# Designing a minibinder against a HicB family antitoxin

The target was a bacterial HicB family antitoxin from a type II toxin-antitoxin system.

Target sequence: MQYTMVTEKSPGNYAAYAPDLPDCIATGATREETVWEMRRALAFHVESLREHGEPVPEPRCIATMVNVAAHARSIDHLVLQTRIESVAYRGK

Starting binder: SYEPVKAKIDATAEAKKDGTLQVKVNVISEDEVDMVIVKLEIMGKIFNLFLFFGEEEKKYEKLGGKDVVIIERTVNIPFSAFEPALNQ

Modelled complex:
Amino acid sequence: MQYTMVTEKSPGNYAAYAPDLPDCIATGATREETVWEMRRALAFHVESLREHGEPVPEPRCIATMVNVAAHARSIDHLVLQTRIESVAYRGK
Amino acid sequence: SYEPVKAKIDATAEAKKDGTLQVKVNVISEDEVDMVIVKLEIMGKIFNLFLFFGEEEKKYEKLGGKDVVIIERTVNIPFSAFEPALNQ
Repeated sequence: MQYTMVTEKSPGNYAAYAPDLPDCIATGATREETVWEMRRALAFHVESLREHGEPVPEPRCIATMVNVAAHARSIDHLVLQTRIESVAYRGK
Repeated sequence: SYEPVKAKIDATAEAKKDGTLQVKVNVISEDEVDMVIVKLEIMGKIFNLFLFFGEEEKKYEKLGGKDVVIIERTVNIPFSAFEPALNQ
């Protein structure tokens, strides 16, 4: 099973998301590390969805390069809600 | 596979003028910690930020007579990484 991944350079790291599972975010120091981090994140997330009886989205997205003549708008500010929760794990 | 462990986790997020969300995570645990999931609520949607830690990032200390691992990480996520879920 293969999901499309998108990486983007950020100050101090790369960030990645998967369009078919866009709530999974991973980071890494290099693009190669970020690929590896995202693979692990997706594996965990897919397993978690199955364990909770939630549907696993099928990989439907394909990335395609297109030429544009004018720049497009992007999100230039974010409204962060106040809730941040975190869980720690160890490998078995 | 991964199993959850008890840890004290302090996580903060700050939207920066350069178009990134800066997330800072501080972890203290008596157990080994190899991964943290930071759940962020952004514009009504929950995102799972996966952070995997290597041995070089772990500091082993004694606090209050207990052996603990301490981890600090800062990551920056461009706003565009959240757009696919926010534009559904």

All structures and outcomes described here are computed predictions that have not been verified by experiment.

## The binder's central strand and adjoining loop

The first variant combined E32→V, M43→E and E83→L in the binder, and was predicted to leave binding about the same. V32 lay against target R90, which the glutamate had only grazed. In the loop after the binder's central strand, E43 gained packing and a backbone hydrogen bond with target V79, while L83 kept the old contact with target I75. The added contacts brought no net benefit, and the starting binder remained the working design.

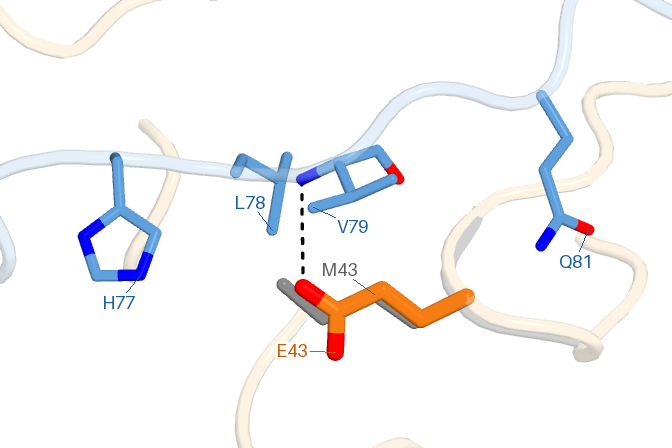
M43→E near target H77, L78, V79 and Q81, with the old side chain in gray, the new one in orange and target residues in blue. Here and below, any dashes link polar atoms that lie close in one sampled model; the discussion ignores those that don't recur across predictions.

M43→N with F79→D was expected to enhance affinity. Where the methionine had made little contact, N43 hydrogen-bonded to the backbone of target L78, rested on target L80 and paired its backbone with target Q81. In the binder's helix, F79 had lain along target residues 75–78, whereas D79 only brushed D76 and H77. A short amide suits exposed backbone groups, and giving up the ring may have let this target loop rearrange, but neither change was tested alone. Both entered the working design.

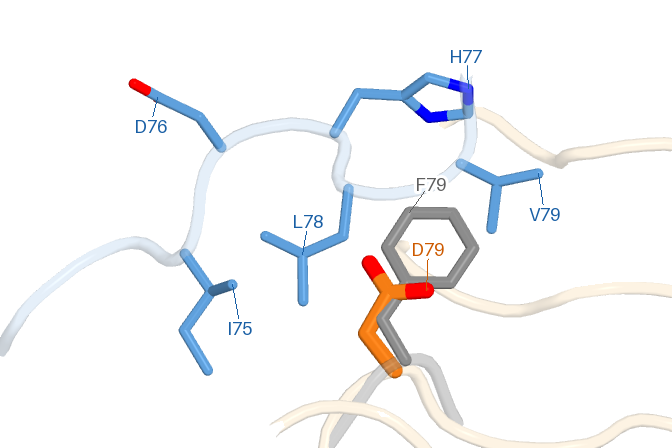
F79→D beside target I75, D76, H77, L78 and V79.

A15→N, I37→M and V38→Y together were predicted to weaken binding. Binder A15 had touched target V79, a contact the asparagine lost. On the central strand, M37 still paired with the backbone of target V87 but gave up the isoleucine's packing against target F44 and Y89. Y38 did reach target I84 and S86, though probably without making up for the lost hydrophobic contact. The variant was dropped.

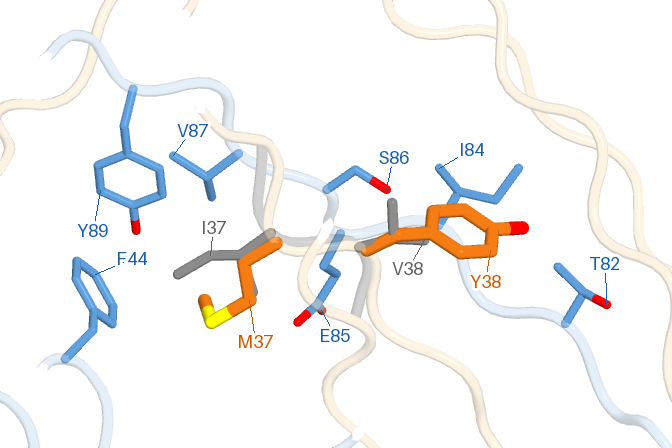
I37→M and V38→Y among target F44, I84, E85, S86, V87 and Y89.

The variant carrying T20→I, K39→R and L40→Q was inferior by the score and was set aside. Binder positions 20 and 39 kept their contacts with target P11 and E85, respectively. Q40, however, exchanged the leucine's packing on target I84 for a hydrogen bond to the backbone of target Q81, and binder E41 switched its backbone partner from target R83 to Q81. A polar side chain at position 40 may have disturbed the alignment of the paired strands.

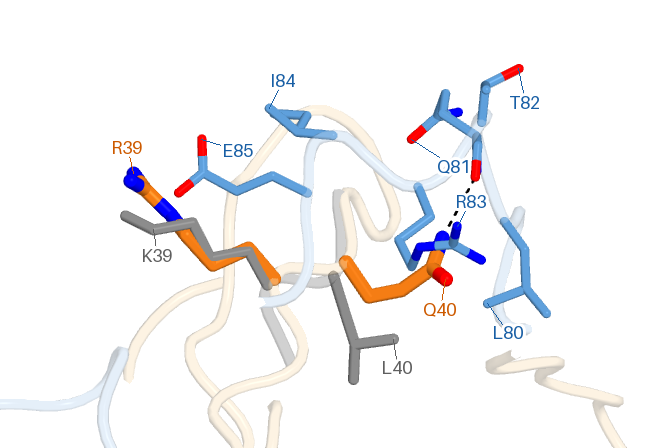
K39→R and L40→Q opposite the target stretch from L80 to E85.

## The binder's helix and strand contacts

E41→W, P78→Y and S80→M were predicted to destabilize the complex. Binder W41 kept its backbone bond to target R83 and added packing on R83 and E85. Just before the helix, the compact P78 had sat against target E8 and A15, while the tyrosine spread along target residues 8–11 and left A15. M80 could not reproduce the serine's hydrogen bond to target E8. Losing these small, well-placed side chains may have outweighed the extra aromatic contact, and the working design stayed as it was.

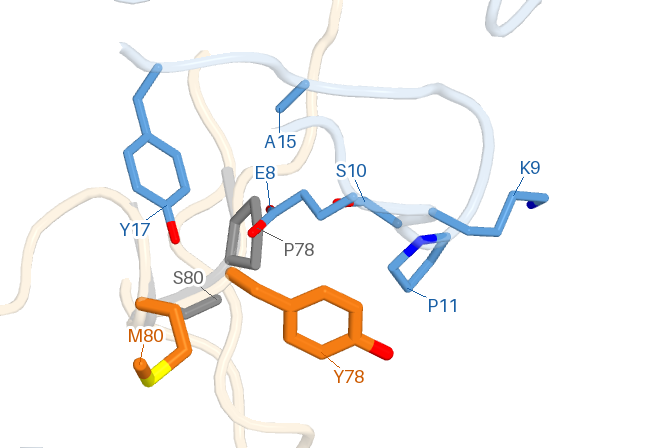
P78→Y and S80→M near target E8, K9, S10, P11, A15 and Y17.

No appreciable shift in affinity was expected from P4→K, N43→K and E83→L. Binder K4 touched target V87 as well as the proline's partner, Y89. K43 lost the asparagine's hydrogen bonds, and L83 found no lasting partner. Those bonds were apparently dispensable here, perhaps because binder K17 and G19 formed new ones to target H77. The changes were not kept.

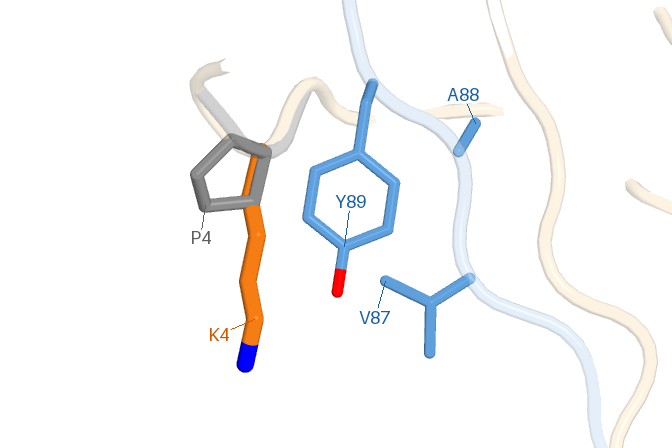
P4→K beside target V87, A88 and Y89.

Combining P4→K with N43→Q and F50→M was predicted to weaken binding. K4 behaved as before, and Q43, like the lysine, lost the asparagine's hydrogen bonds. Binder F50 had rested against target C24, A41 and F44, and M50 kept these contacts and added target H45. Since similar changes at positions 4 and 43 had just been tolerated, the flexible methionine may have filled this hydrophobic site less well than a flat ring. The variant was discarded.

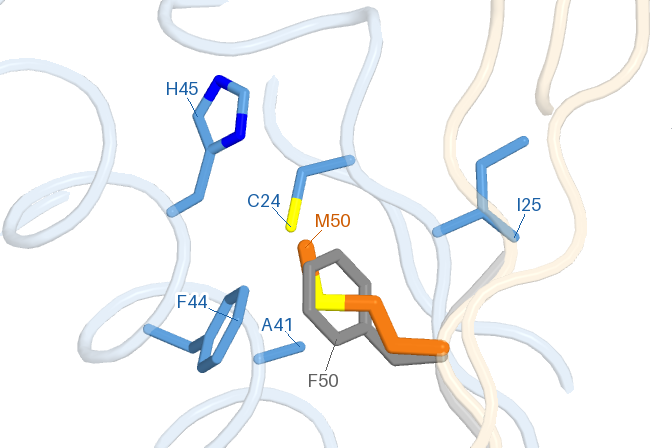
F50→M among target C24, I25, A41, F44 and H45.

K39→T, N43→K and N48→L were expected to reduce affinity sharply. The model could not place this binder reliably, so its contacts offered no explanation. In the working design, binder K39 paired with target E85, and N48 paired with target D23 and I25 while its side chain also bonded to the D23 backbone. K43 had been tolerated earlier, which cast suspicion on the other changes or on the combination. None was retained.

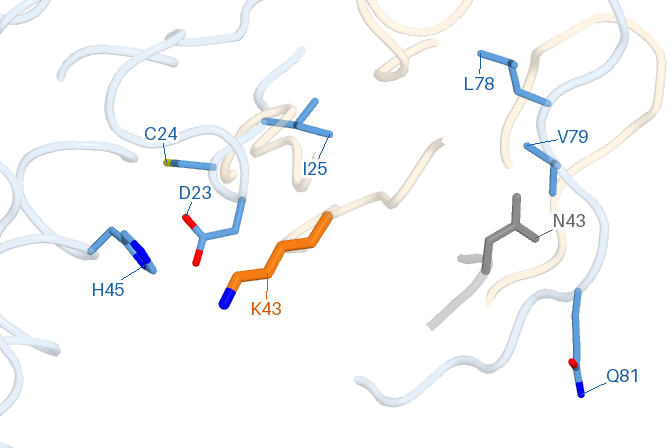
N43→K, with the variant laid onto the earlier design's pose, shown with target D23, C24, I25, H45, L78, V79 and Q81.

## Along the target's C-terminal strand

On its own, P4→K was predicted to leave the stability of the complex essentially unchanged. The lysine again extended the binder's contact from target Y89 to V87, but this extra reach evidently mattered little. The working design kept its proline.

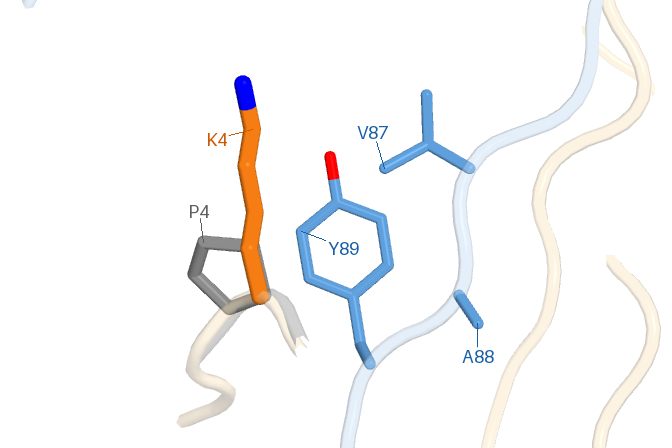
P4→K next to target V87, A88 and Y89.

K39→H with D79→Y was about level with the working design by the score. Binder H39 preserved both the backbone pairing and the packing with target E85, and Y79 settled on target L80. An aromatic ring at position 79 was therefore tolerated in this combination, though neither change was adopted.

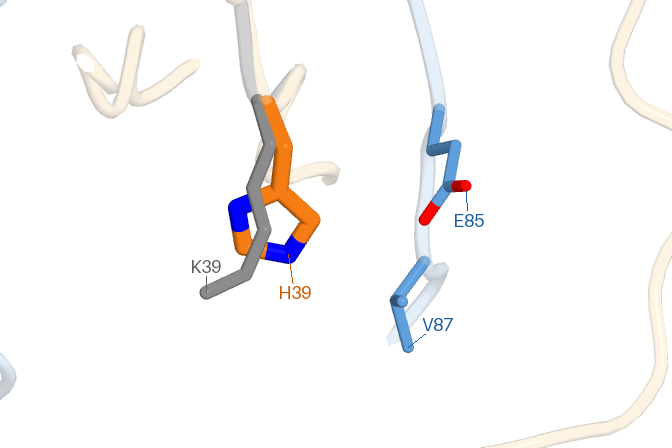
K39→H beside target E85 and V87.

K39→I alone was expected to have little effect on affinity and was not taken up. The isoleucine contacted target E85 just as the lysine had. A positive charge might seem necessary opposite a glutamate, but the contact apparently rested on backbone pairing and packing instead.

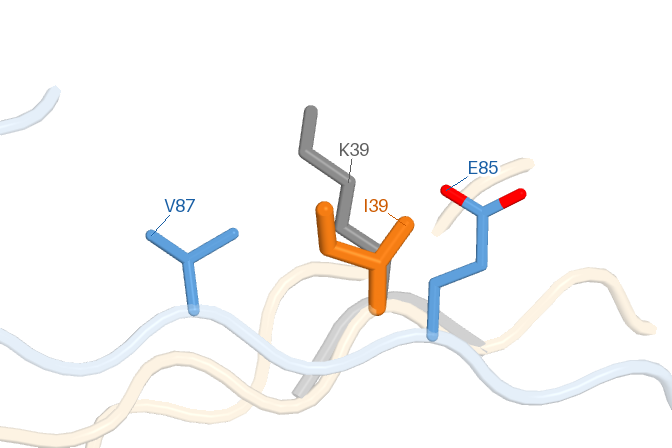
K39→I alongside target E85 and V87.

Together, V36→F, I46→R and I77→S were predicted to destabilize the complex severely, and no dependable binding arrangement emerged. Beforehand, binder V36 had lain on target A88, I77 had lain on target I25, and I46 had only skimmed target D23. Crowding at position 36, loss of hydrophobic contact at 77 or damage to the binder's fold were all possible causes that could not be separated. The working design was unchanged.

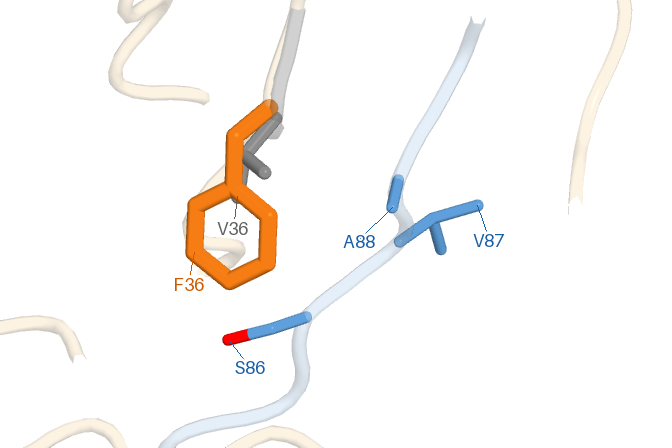
V36→F near target S86, V87 and A88.

## Around target D23 and H45, and the strand pairings

D34→N, N48→F and P84→V were predicted to strengthen binding. Binder N34 reproduced the aspartate's contacts with target Y89, R90 and G91. F48 gave up a side-chain hydrogen bond but preserved the backbone pairing with target D23 and I25, and its ring packed against target D23 and H45. In the helix, V84 reached target P22, where the proline had lacked a stable partner. The added packing plausibly explained the gain, although no single change could be credited. All three joined the working design.

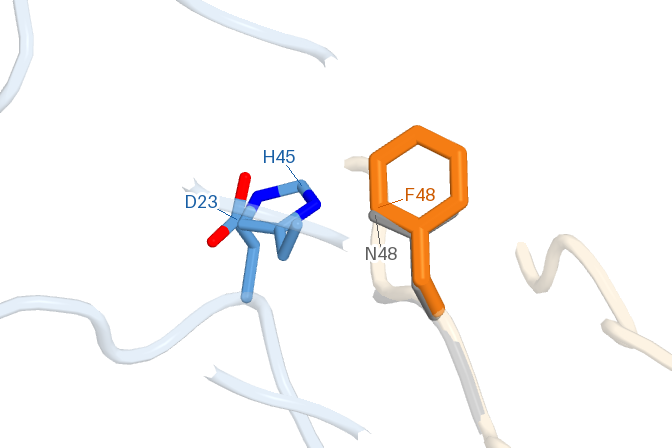
N48→F beside target D23 and H45.

The variant with P4→K, I42→T and F50→Y was superior by the score and became the working design. Binder T42 traded the isoleucine's contact with target V79 for packing on L80 and a hydrogen bond to T82. Y50 retained the phenylalanine's contacts and added a hydrogen bond to target H45. Because K4, again touching target V87 and Y89, had been neutral alone, the new hydroxyl groups were the likelier source of the gain. Each supplied a polar bond while preserving packing.

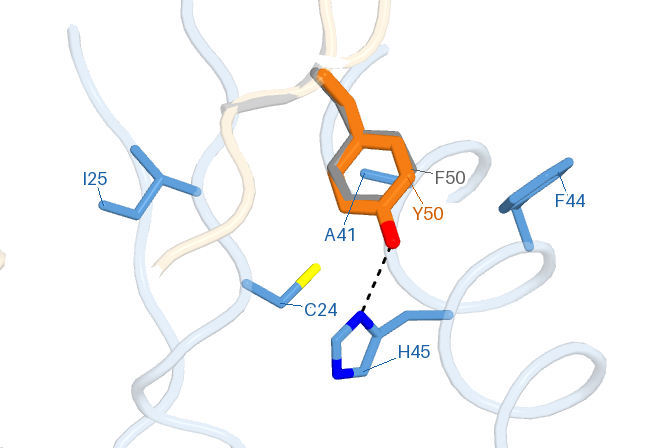
F50→Y among target C24, I25, A41, F44 and H45.

Binding was predicted to hold steady with E32→S, V36→A and F48→Y. Binder position 32 remained at the fringe of the interface, and A36 lost most of the valine's contact with target A88. Y48 matched the phenylalanine against target D23 and H45, but unlike Y50 its hydroxyl found no hydrogen-bond partner on the target. These changes were left out.

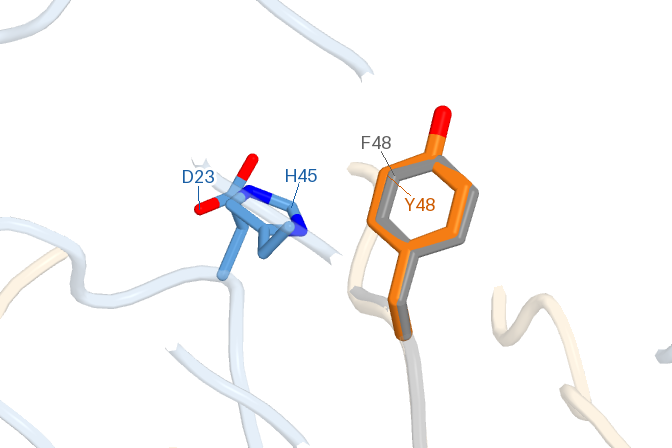
F48→Y next to target D23 and H45.

Applied to the updated working design, K39→I was expected to enhance affinity and was kept. The backbone pairing and packing with target E85 were unchanged, so the contacts did not explain the gain. Isoleucine favors β-strands and may have steadied this one, but its earlier neutral result showed that any benefit depended on the surrounding sequence.

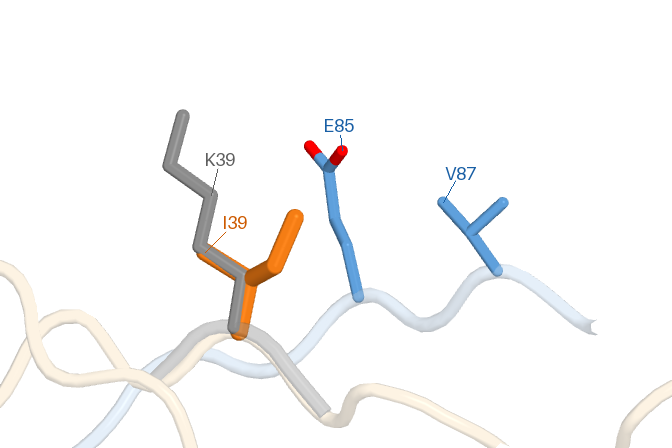
K39→I opposite target E85 and V87.

## What the target wants from a binder

The best design carried P4→K, D34→N, K39→I, I42→T, M43→N, N48→F, F50→Y, F79→D and P84→V. It was predicted to bind far more strongly than the starting binder, with a confidently modelled interface.

Final binder: SYEKVKAKIDATAEAKKDGTLQVKVNVISEDEVNMVIVILETNGKIFFLYLFFGEEEKKYEKLGGKDVVIIERTVNIPDSAFEVALNQ

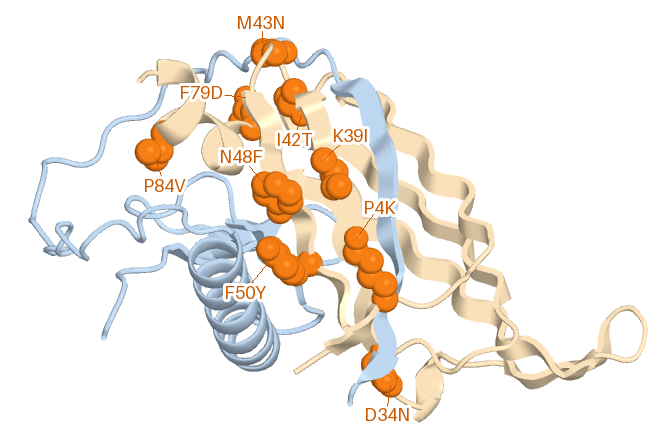
The whole final complex, with the target in pale blue, the binder in pale orange and side chains that differ from the start as orange spheres.

The predictions favored a binder built on backbone pairing. Binder residues 1–5 and 34–43 ran along the target's C-terminal segment, while residues 48 and 50 paired with target D23 and I25. Binder E3 and D31 formed salt bridges with target R90 in both the starting and final designs, although neither was varied.

The favored side chains were hydrophobic at binder I37 against target F44 and Y89, at L40 against I84, and at I77 against I25. Aromatic rings suited binder positions 48 and 50 near target H45, with tyrosine at 50 adding a hydrogen bond. Small polar residues fitted where they had partners: binder T42 with target T82, N43 with the backbone around target Q81, and S80 with target E8. Valine at binder position 84 covered target P22, and position 39 needed no charge, with isoleucine preferred in the final context.

The predictions argued against methionine at binder positions 37 and 50, polar replacements at 40 and 77, and bulky ones at 36, 78 and 80. These cautions are tentative because each came from a combined variant. Extra contact alone was often not enough, and the favored designs added packing or hydrogen bonds while preserving the strand pairing and its hydrophobic support.